Engineer: The target is HTH-type transcriptional regulator UlaR, from Pseudomonadota.

Target sequence: MNSRSRQKRILEHLQEHPILTVGEIVELIECSPATIRRDIIELDEQGKLKKIRNGAEKILSPSTSESPGFKGFYPNISDYNNFDECDRIARQAVQLCQDRDNVFIGEGKTTFLMGKYLLGTNIHVYSNYLPLVTYLISEGYAHLVVLGGQYIKSQSLLVSPEIQESYQGRYLFVSGDGLTDAGLTKSALLAFMEEKKMHAYADKIIALVDADKIGVFGGITLFNLDELDIVITGKTGDPAIIERLNRKNIKVFLV

Starting binder, an 82-residue minibinder: MSRIARVLLEVLEYLQDNGSLLNNAKVFDGARILLFKYRTPDGKRLEISVHQKSEDRFDIYAKDLDTGKVESIADKFKQARR

A model of the two together, with the target as the first chain:
Amino acid sequence: MNSRSRQKRILEHLQEHPILTVGEIVELIECSPATIRRDIIELDEQGKLKKIRNGAEKILSPSTSESPGFKGFYPNISDYNNFDECDRIARQAVQLCQDRDNVFIGEGKTTFLMGKYLLGTNIHVYSNYLPLVTYLISEGYAHLVVLGGQYIKSQSLLVSPEIQESYQGRYLFVSGDGLTDAGLTKSALLAFMEEKKMHAYADKIIALVDADKIGVFGGITLFNLDELDIVITGKTGDPAIIERLNRKNIKVFLV
Amino acid sequence: MSRIARVLLEVLEYLQDNGSLLNNAKVFDGARILLFKYRTPDGKRLEISVHQKSEDRFDIYAKDLDTGKVESIADKFKQARR
Repeated sequence: MNSRSRQKRILEHLQEHPILTVGEIVELIECSPATIRRDIIELDEQGKLKKIRNGAEKILSPSTSESPGFKGFYPNISDYNNFDECDRIARQAVQLCQDRDNVFIGEGKTTFLMGKYLLGTNIHVYSNYLPLVTYLISEGYAHLVVLGGQYIKSQSLLVSPEIQESYQGRYLFVSGDGLTDAGLTKSALLAFMEEKKMHAYADKIIALVDADKIGVFGGITLFNLDELDIVITGKTGDPAIIERLNRKNIKVFLV
Repeated sequence: MSRIARVLLEVLEYLQDNGSLLNNAKVFDGARILLFKYRTPDGKRLEISVHQKSEDRFDIYAKDLDTGKVESIADKFKQARR
């Protein structure tokens, strides 16, 4: 099998299996590990897949391909515990929006995935999260306000002592590292602080929470349950906790 | 990542050691124009505009908001050169 045919087959398998180890590719293609590693390197250099430790990963889109000097800036599929679930959560989040809504979108791997579902819409996005901002800019999405402040490179955030302009938003979308009776918790403290400030400008707060984080205490309480309006999570979340959220008049979407 | 998005990050990185954004950045013209205000560490207030003229050409201007003086700063950024 020539190099082009083999590399095409590698990409085809990644469509069905977004993360594959070298060993898995060797079994699928029946070629030496050394040959497969060279193919992965070449395809990564061409931006056709993402090379990972001992394997390959499907890229999310051409605009999320890493550029020289910006390695690790965008989340990769392997950074998610359950990518398909997070993708469904992000899709549901955008589906709640109506044309010309003003929405604030905070830091997170799941909020990042909202970006692709925003394309082609007329939703007005306000965000300080530079991976989402640069993704939307790269796709030509101009219904975007980049919330200003000091650039914190290590967290890819803009951080401000206070918001300088008055806004009226329908939704604030935030991600969380845990949701308990105490509320939504988050460990990314700078993102936490900025999202607390955004609360003053949004009518409703929508929490995007992985199902395996339901019942988990994952940092400092960002919003207590009385402050949350909507939770979007996966179908495998603890039913008892989901019921308690409903009793507190929190609308829960199971996706 | 598009070239203008890389220019934005490079501009922010350069400016982070030299001050802070004063307000929100606005995006125009299919994301080919970025506009924001910036305060230098010595207290100057600047308006920074990034204009992508073609795939490889960028104009980047700093306008001093107190004096009105405008300076081209594209030379300071790799992603904006040539």

Analyst: Nobody has measured binding here; the structures and the effects of every change are computed by a structure prediction model.

Engineer: The starting design serves as the first template, meaning the best design so far. Take p.Phe28Lys, in the binder's first strand. Is the variant a stronger binder than the template, or a weaker one?

Analyst: A stronger one, by prediction, so it becomes the template. Phe28 has no steady contact with the target, and Lys28 only grazes the target's Ala142. Elsewhere, the binder's Arg6 loses a hydrogen bond to the target's Ser67, and Leu21 no longer packs on Gly149. The contacts therefore don't explain the gain. One inference is that a charged side chain suits a position without a steady partner better than a greasy ring does.

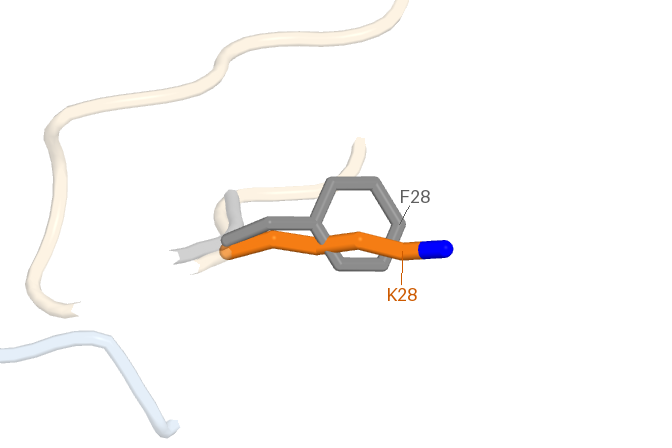
Close-up of p.Phe28Lys, with the old side chain in gray and the new one in orange; no target residue, which would be blue, is close enough to be drawn. Here and below, any dashes link polar atoms that lie close in one sampled model; the text counts only contacts that most of the models share.

Engineer: Next, p.Tyr14Trp + p.Asn24Leu + p.Ala25Val. Position 14 is in the first helix, 24 and 25 in the first strand. Any binding benefit?

Analyst: Yes, a predicted benefit, and the triple variant is the new template. Asn24 packs on the target's Val145 and Leu147, and its side chain hydrogen-bonds to the backbone of Gly148 and to Tyr167. Leu24 gives up those hydrogen bonds and packs on Val145 and Tyr167. Val25 keeps what Ala25 has: backbone pairing with the target's Val146, and packing on it. Residue 14 has no steady target contact before or after. Nonpolar packing at 24 may help, but the three replacements come together, so none can be credited alone.

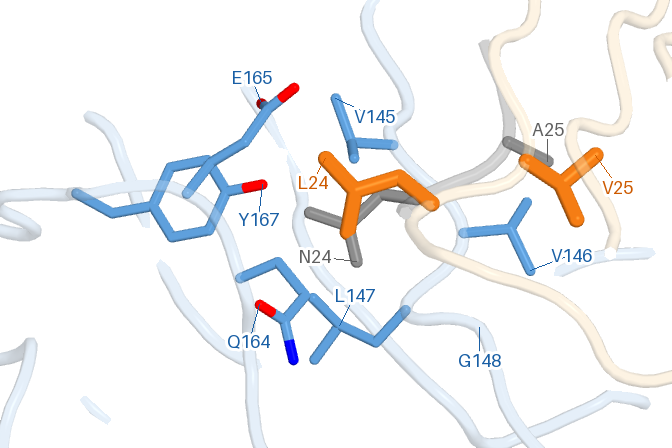
Close-up of p.Asn24Leu and p.Ala25Val, with the target's Val145, Val146, Leu147, Gly148, Gln164, Glu165 and Tyr167.

Engineer: Staying at that strand position, p.Leu24Met. Is it tolerated without loss of affinity?

Analyst: Yes, with predicted affinity essentially unchanged; the template stays. Met24 still packs on the target's Val145 and Tyr167 and adds Glu165, while the binder's Leu22 gains a backbone hydrogen bond to Gln164. Leucine and methionine are both nonpolar and similar in size, which probably explains the small effect.

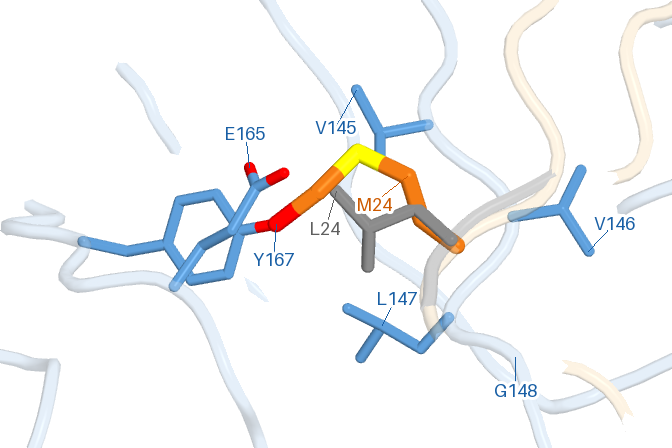
Close-up of p.Leu24Met, with the target's Val145, Val146, Leu147, Gly148, Glu165 and Tyr167.

Engineer: Briefly: p.Leu8Glu + p.Glu13Tyr + p.Val27Ala, two helix positions and one strand position, and binding?

Analyst: Severely impaired, by prediction, so the template stays. In the template, Leu8 lightly touches the target's Val133, Thr134 and Ile137. Glu13 packs on Tyr151 and forms a salt bridge with Lys153, and Val27 packs on Ile137, Ala142 and Leu144. The model finds no reliable placement for the variant, so there are no new contacts to read. A charge at 8, a lost charge at 13 and a smaller side chain at 27 could each hurt; this variant can't separate them.

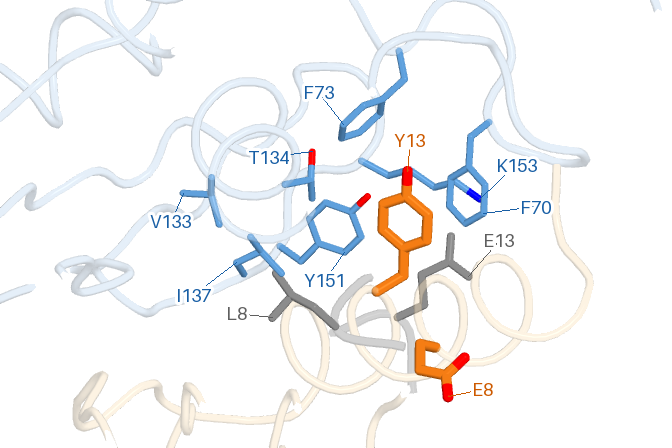
Close-up of p.Leu8Glu and p.Glu13Tyr, laid onto the earlier design's pose, with the target's Phe70, Phe73, Val133, Thr134, Ile137, Tyr151 and Lys153.

Engineer: Now p.Ile4Tyr + p.Glu13Gln + p.Leu24Phe, with position 4 also in the helix. Stronger or weaker than the template?

Analyst: Much weaker, by prediction; the template is kept. Tyr4 does gain packing on the target's Ile137, which Ile4 only brushes. But Gln13 loses the salt bridge and merely grazes Tyr151 and Lys153, and Phe24 swaps packing on Val145 and Tyr167 for faint touches on Val146 and Gly148. Packing by the binder's Met1, Arg6 and Val27 also thins. Glutamine's lack of charge plausibly contributes, though the replacements aren't isolated.

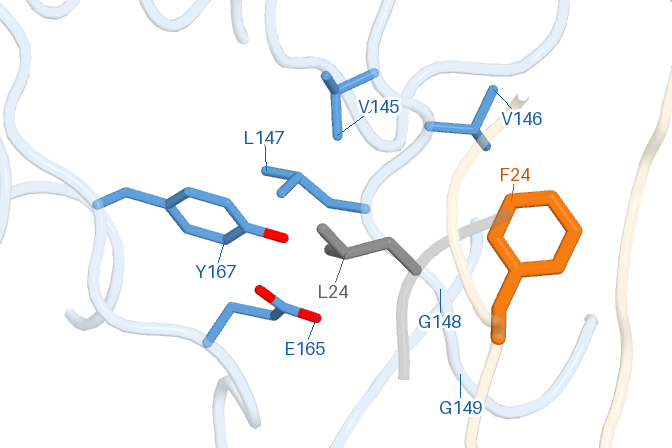
Close-up of p.Leu24Phe, with the target's Val145, Val146, Leu147, Gly148, Gly149, Glu165 and Tyr167.

Engineer: What about p.Val25Pro, in the strand? Any binding benefit?

Analyst: None; it's a large predicted liability, and the template stands. Val25 pairs backbone to backbone with the target's Val146 and packs on it. With Pro25, no dependable pose emerges. Proline lacks the backbone N–H of other residues and is rigid, so it likely disrupts the strand pairing.

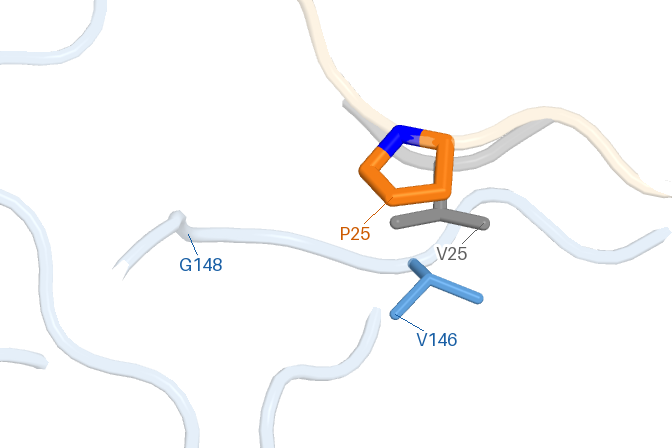
Close-up of p.Val25Pro, with the target's Val146 and Gly148.

Engineer: And p.Ala31Arg, in the loop after the strand: tolerated without loss of affinity?

Analyst: No, the predicted loss is large, and the template stays. Ala31 packs on the target's Ile137 and Gly140; Arg31 has no steady target contact, and the whole pose shifts. Val25 loses its backbone pairing and packing with Val146, while Leu24 gains packing on Val146 and Lys26 on Ile137. Arginine is probably too large and too charged for the spot alanine fills.

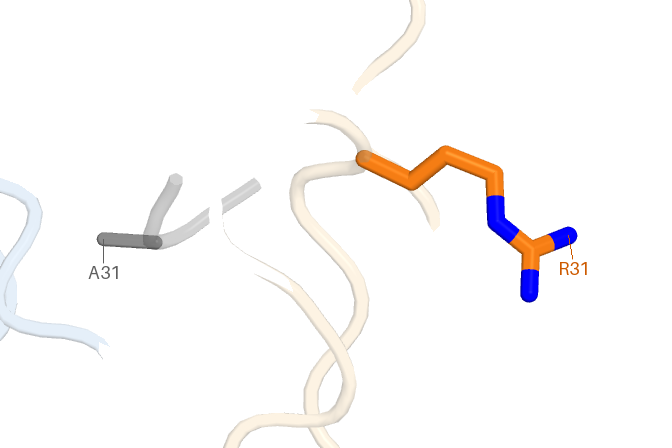
Close-up of p.Ala31Arg, with the old binder laid onto the new pose; no target residue is close enough to be drawn.

Engineer: Briefly: p.Ser2Met, near the start of the chain, and binding?

Analyst: Strongly impaired, by prediction; no change of template. Ser2 packs on the target's Ser138 and hydrogen-bonds to it through both backbone and side chain. Met2 packs on Thr64 instead. Its neighbor Met1 moves onto Ser138, losing its backbone pairing with Ser63 and its packing on Phe70 and Phe73. The contacts don't show which of these losses matters most.

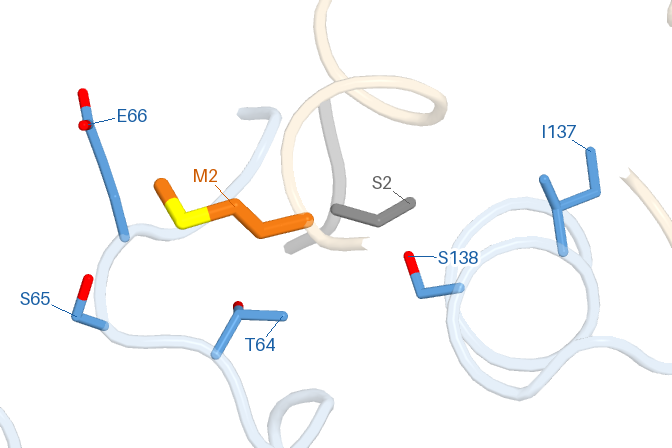
Close-up of p.Ser2Met, with the target's Thr64, Ser65, Glu66, Ile137 and Ser138.

Engineer: The same position again, in p.Ser2Asp + p.Leu9Ala + p.Leu22Gln; 9 is in the helix, 22 in the strand. Stronger or weaker?

Analyst: Far weaker, by prediction, so the template remains. Leu9 packs on the target's Phe70, Phe73, Leu130 and Thr134, while Leu22 has no steady contact in this template. The variant has no trustworthy pose. Cutting Leu9 back to alanine removes nonpolar bulk from a largely nonpolar patch, a plausible but unisolated cause.

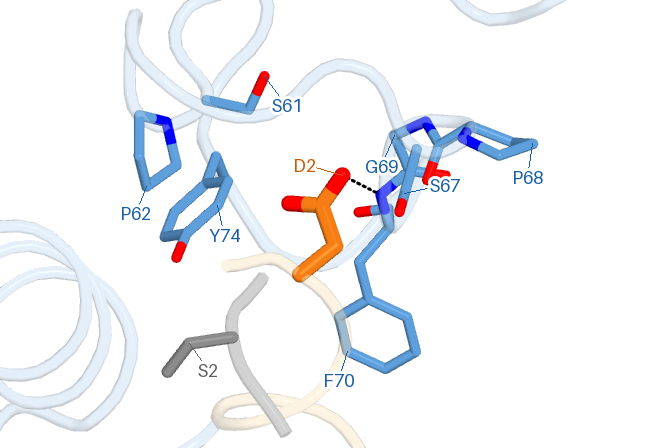
Close-up of p.Ser2Asp, with the target's Ser61, Pro62, Ser67, Pro68, Gly69, Phe70 and Tyr74.

Engineer: Does p.Val25Ala bring any binding benefit?

Analyst: No, a large predicted loss, and the template holds. Ala25 has no steady target contact, so both the backbone pairing and the packing on the target's Val146 disappear; the binder's Val27 also stops packing on Ala142. Alanine's smaller side chain offers less to pack. Yet the starting design has alanine here and keeps both contacts, a difference the contacts don't explain.

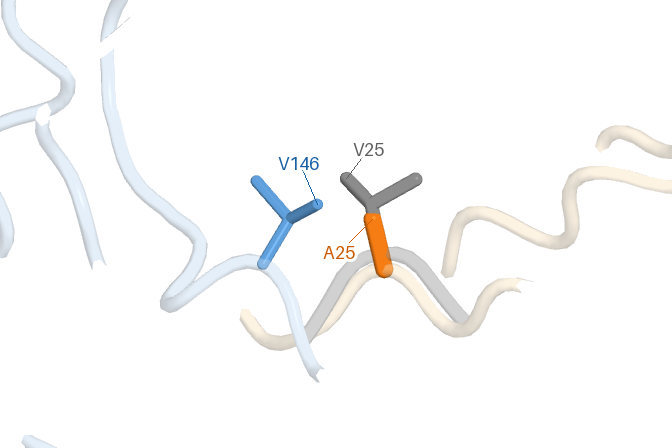
Close-up of p.Val25Ala, with the target's Val146.

Engineer: In the helix, is p.Ala5Gln tolerated without loss of affinity?

Analyst: No, much of the predicted affinity goes, and the template stays. Ala5 packs on the target's Thr134. With Gln5 the model can't place the binder reliably. The likely problem is a longer, polar side chain where a small one fits.

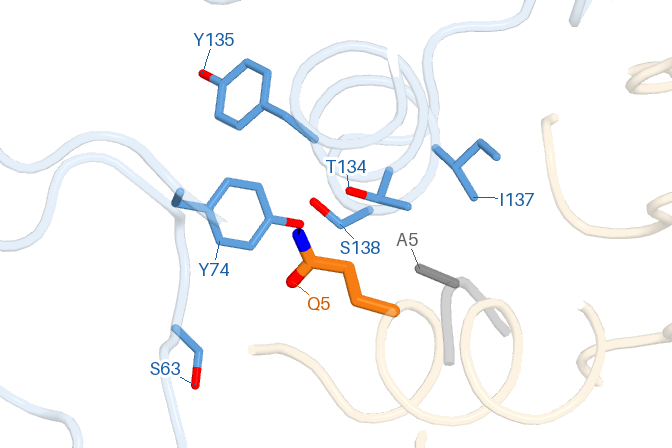
Close-up of p.Ala5Gln, with the target's Ser63, Tyr74, Thr134, Tyr135, Ile137 and Ser138.

Engineer: Briefly: p.Ser2Tyr and binding?

Analyst: Little or no predicted effect, so the template is unchanged. Tyr2 still packs on the target's Ser138 but loses both hydrogen bonds to it. Met1 again loses its pairing with Ser63 and its packing on Phe70 and Phe73, while Leu24 gains packing on Glu165. Those losses resemble the methionine variant's, so they can't by themselves explain why methionine fares so much worse. Tyrosine's retained packing on Ser138 may help.

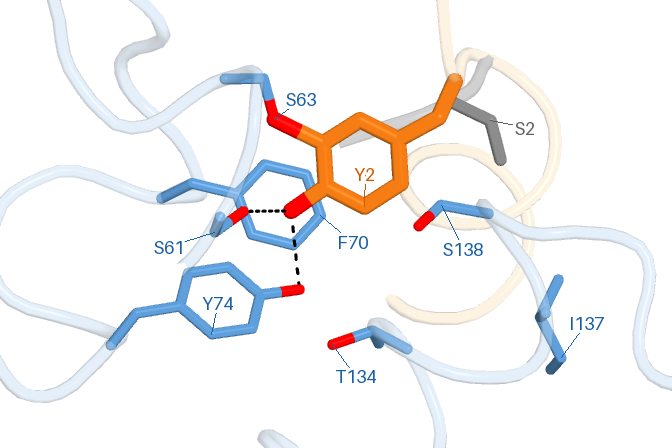
Close-up of p.Ser2Tyr, with the target's Ser61, Ser63, Phe70, Tyr74, Thr134, Ile137 and Ser138.

Engineer: Back in the loop, p.Ala31Val is a modest increase in size. Stronger or weaker?

Analyst: Weaker, by prediction, though less drastically than with arginine; the template stays. Val31 keeps the packing on the target's Ile137 but loses Gly140. Even a little extra bulk seems unwelcome here.

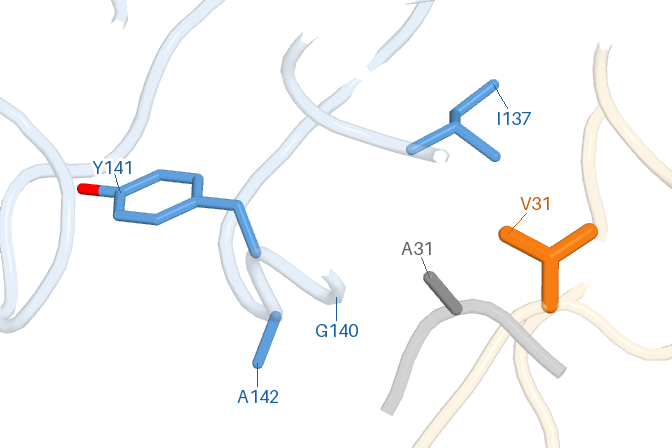
Close-up of p.Ala31Val, with the target's Ile137, Gly140, Tyr141 and Ala142.

Engineer: And p.Leu34Phe, in the second strand: any benefit?

Analyst: None; the predicted loss is large, and the template stays. Leu34 barely reaches the target's Ile137, whereas Phe34 packs on it, as Ile4 and Leu8 now do. In exchange, Met1 loses Thr134, Leu9 loses Leu130 and Leu12 loses Leu158. The bulkier ring may gain its own contact at the helix's expense.

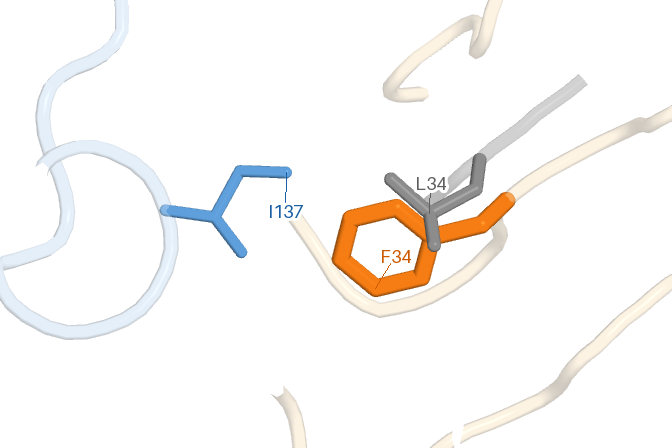
Close-up of p.Leu34Phe, with the target's Ile137.

Engineer: Now p.Glu13Tyr by itself. Is it tolerated?

Analyst: No, predicted affinity drops sharply, and the template stays. Tyr13 still packs on the target's Lys153 but loses the salt bridge with it and the packing on Tyr151. Tyrosine carries no negative charge to match the lysine, which is the likely cost.

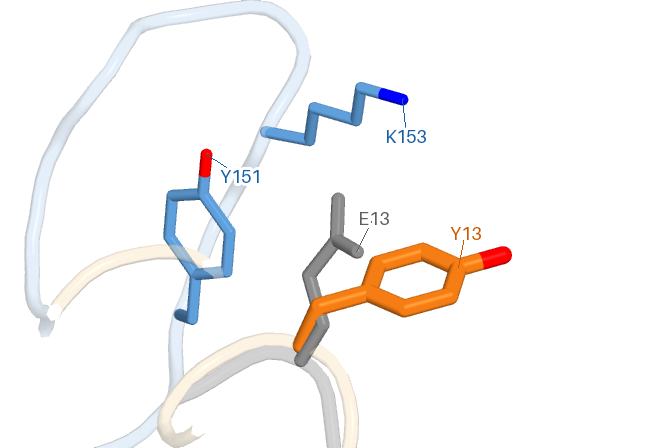
Close-up of p.Glu13Tyr, with the target's Tyr151 and Lys153.

Engineer: Briefly: p.Leu8Phe, in the helix, and binding?

Analyst: Improved, by prediction, and this variant is the new template. Leu8 only skims the target's Val133, Thr134 and Ile137. Phe8 packs on all three and also on Leu130 and Val146, while the neighboring Leu9 gives up Leu130. A larger, aromatic side chain probably fills this mostly nonpolar patch better.

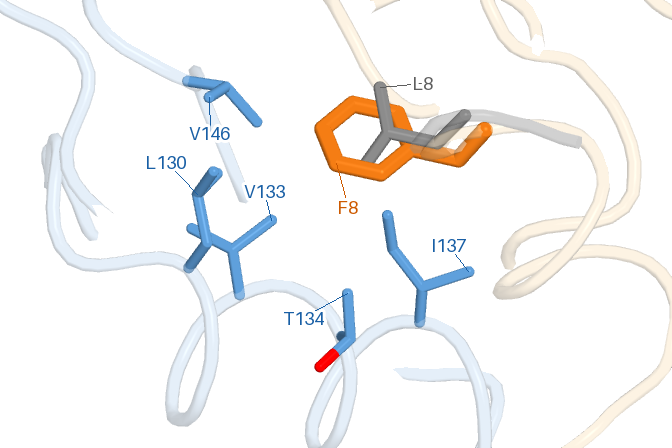
Close-up of p.Leu8Phe, with the target's Leu130, Val133, Thr134, Ile137 and Val146.

Engineer: On that template, p.Leu22Trp + p.Gly30Gln + p.Ala31Met, one strand and two loop positions. Stronger or weaker?

Analyst: Far weaker, by prediction, so the template stays. Leu22 now packs on the target's Gly148 and Leu158 and pairs with Gly149 through the backbone; Trp22 just grazes Gln164. Gly30's light touches on Gly140 and Ala142 vanish, as does Ala31's packing on Ile137 and Gly140. Val27 also loses its pairing with Leu144 and its packing there and on Ala142. All three side chains are larger, so crowding is a fair guess, with no way to apportion it.

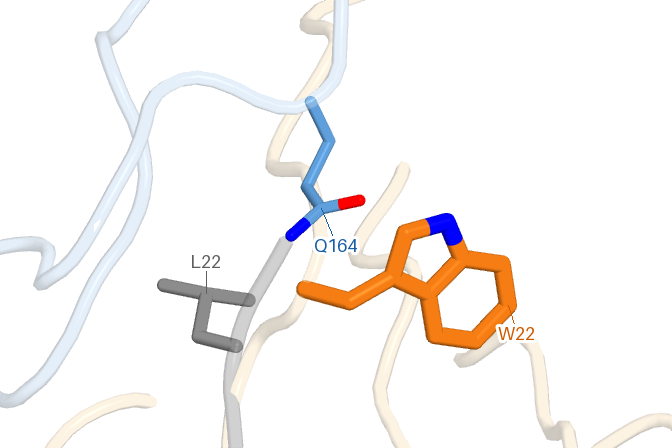
Close-up of p.Leu22Trp, with the old binder laid onto the new pose and the target's Gln164.

Engineer: Which design stands at the end?

Analyst: The p.Leu8Phe variant, which also carries p.Tyr14Trp, p.Asn24Leu, p.Ala25Val and p.Phe28Lys. It is predicted to bind far better than the starting design.

Final binder: MSRIARVFLEVLEWLQDNGSLLNLVKVKDGARILLFKYRTPDGKRLEISVHQKSEDRFDIYAKDLDTGKVESIADKFKQARR

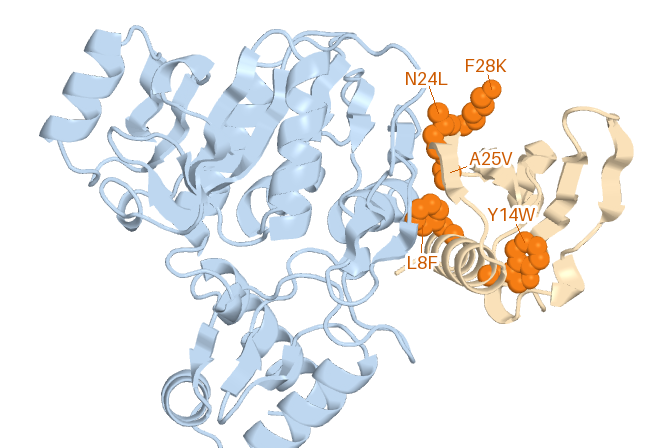
The whole final complex, with the target in pale blue, the binder in pale orange and the side chains that differ from the start as orange spheres.

Engineer: So what does this target want from a binder?

Analyst: The predictions favor a helix with a nonpolar face. Phenylalanine at 8 and leucines at 9 and 12 cover the target's Phe70, Phe73, Leu130, Val133, Thr134, Ile137 and Leu158, with a small alanine at 5. Glutamate belongs at 13, opposite Lys153; losing it is costly alone and also features in two poor combinations.

The first strand should keep its backbone pairing with the target's Leu144, Val146 and Gly149. Valine suits 25, where proline and, in this context, alanine do badly. Leucine or methionine serves at 24, while phenylalanine there appears only in a failed combination. Lysine is favored at 28, for reasons the contacts leave open.

Keep alanine at 31, since every larger residue tried there accompanies a loss, and leucine at 34. At position 2, serine and tyrosine look equivalent, but methionine should be avoided. Above all, avoid bulk where the fit is tight, and avoid anything that breaks the strand pairing.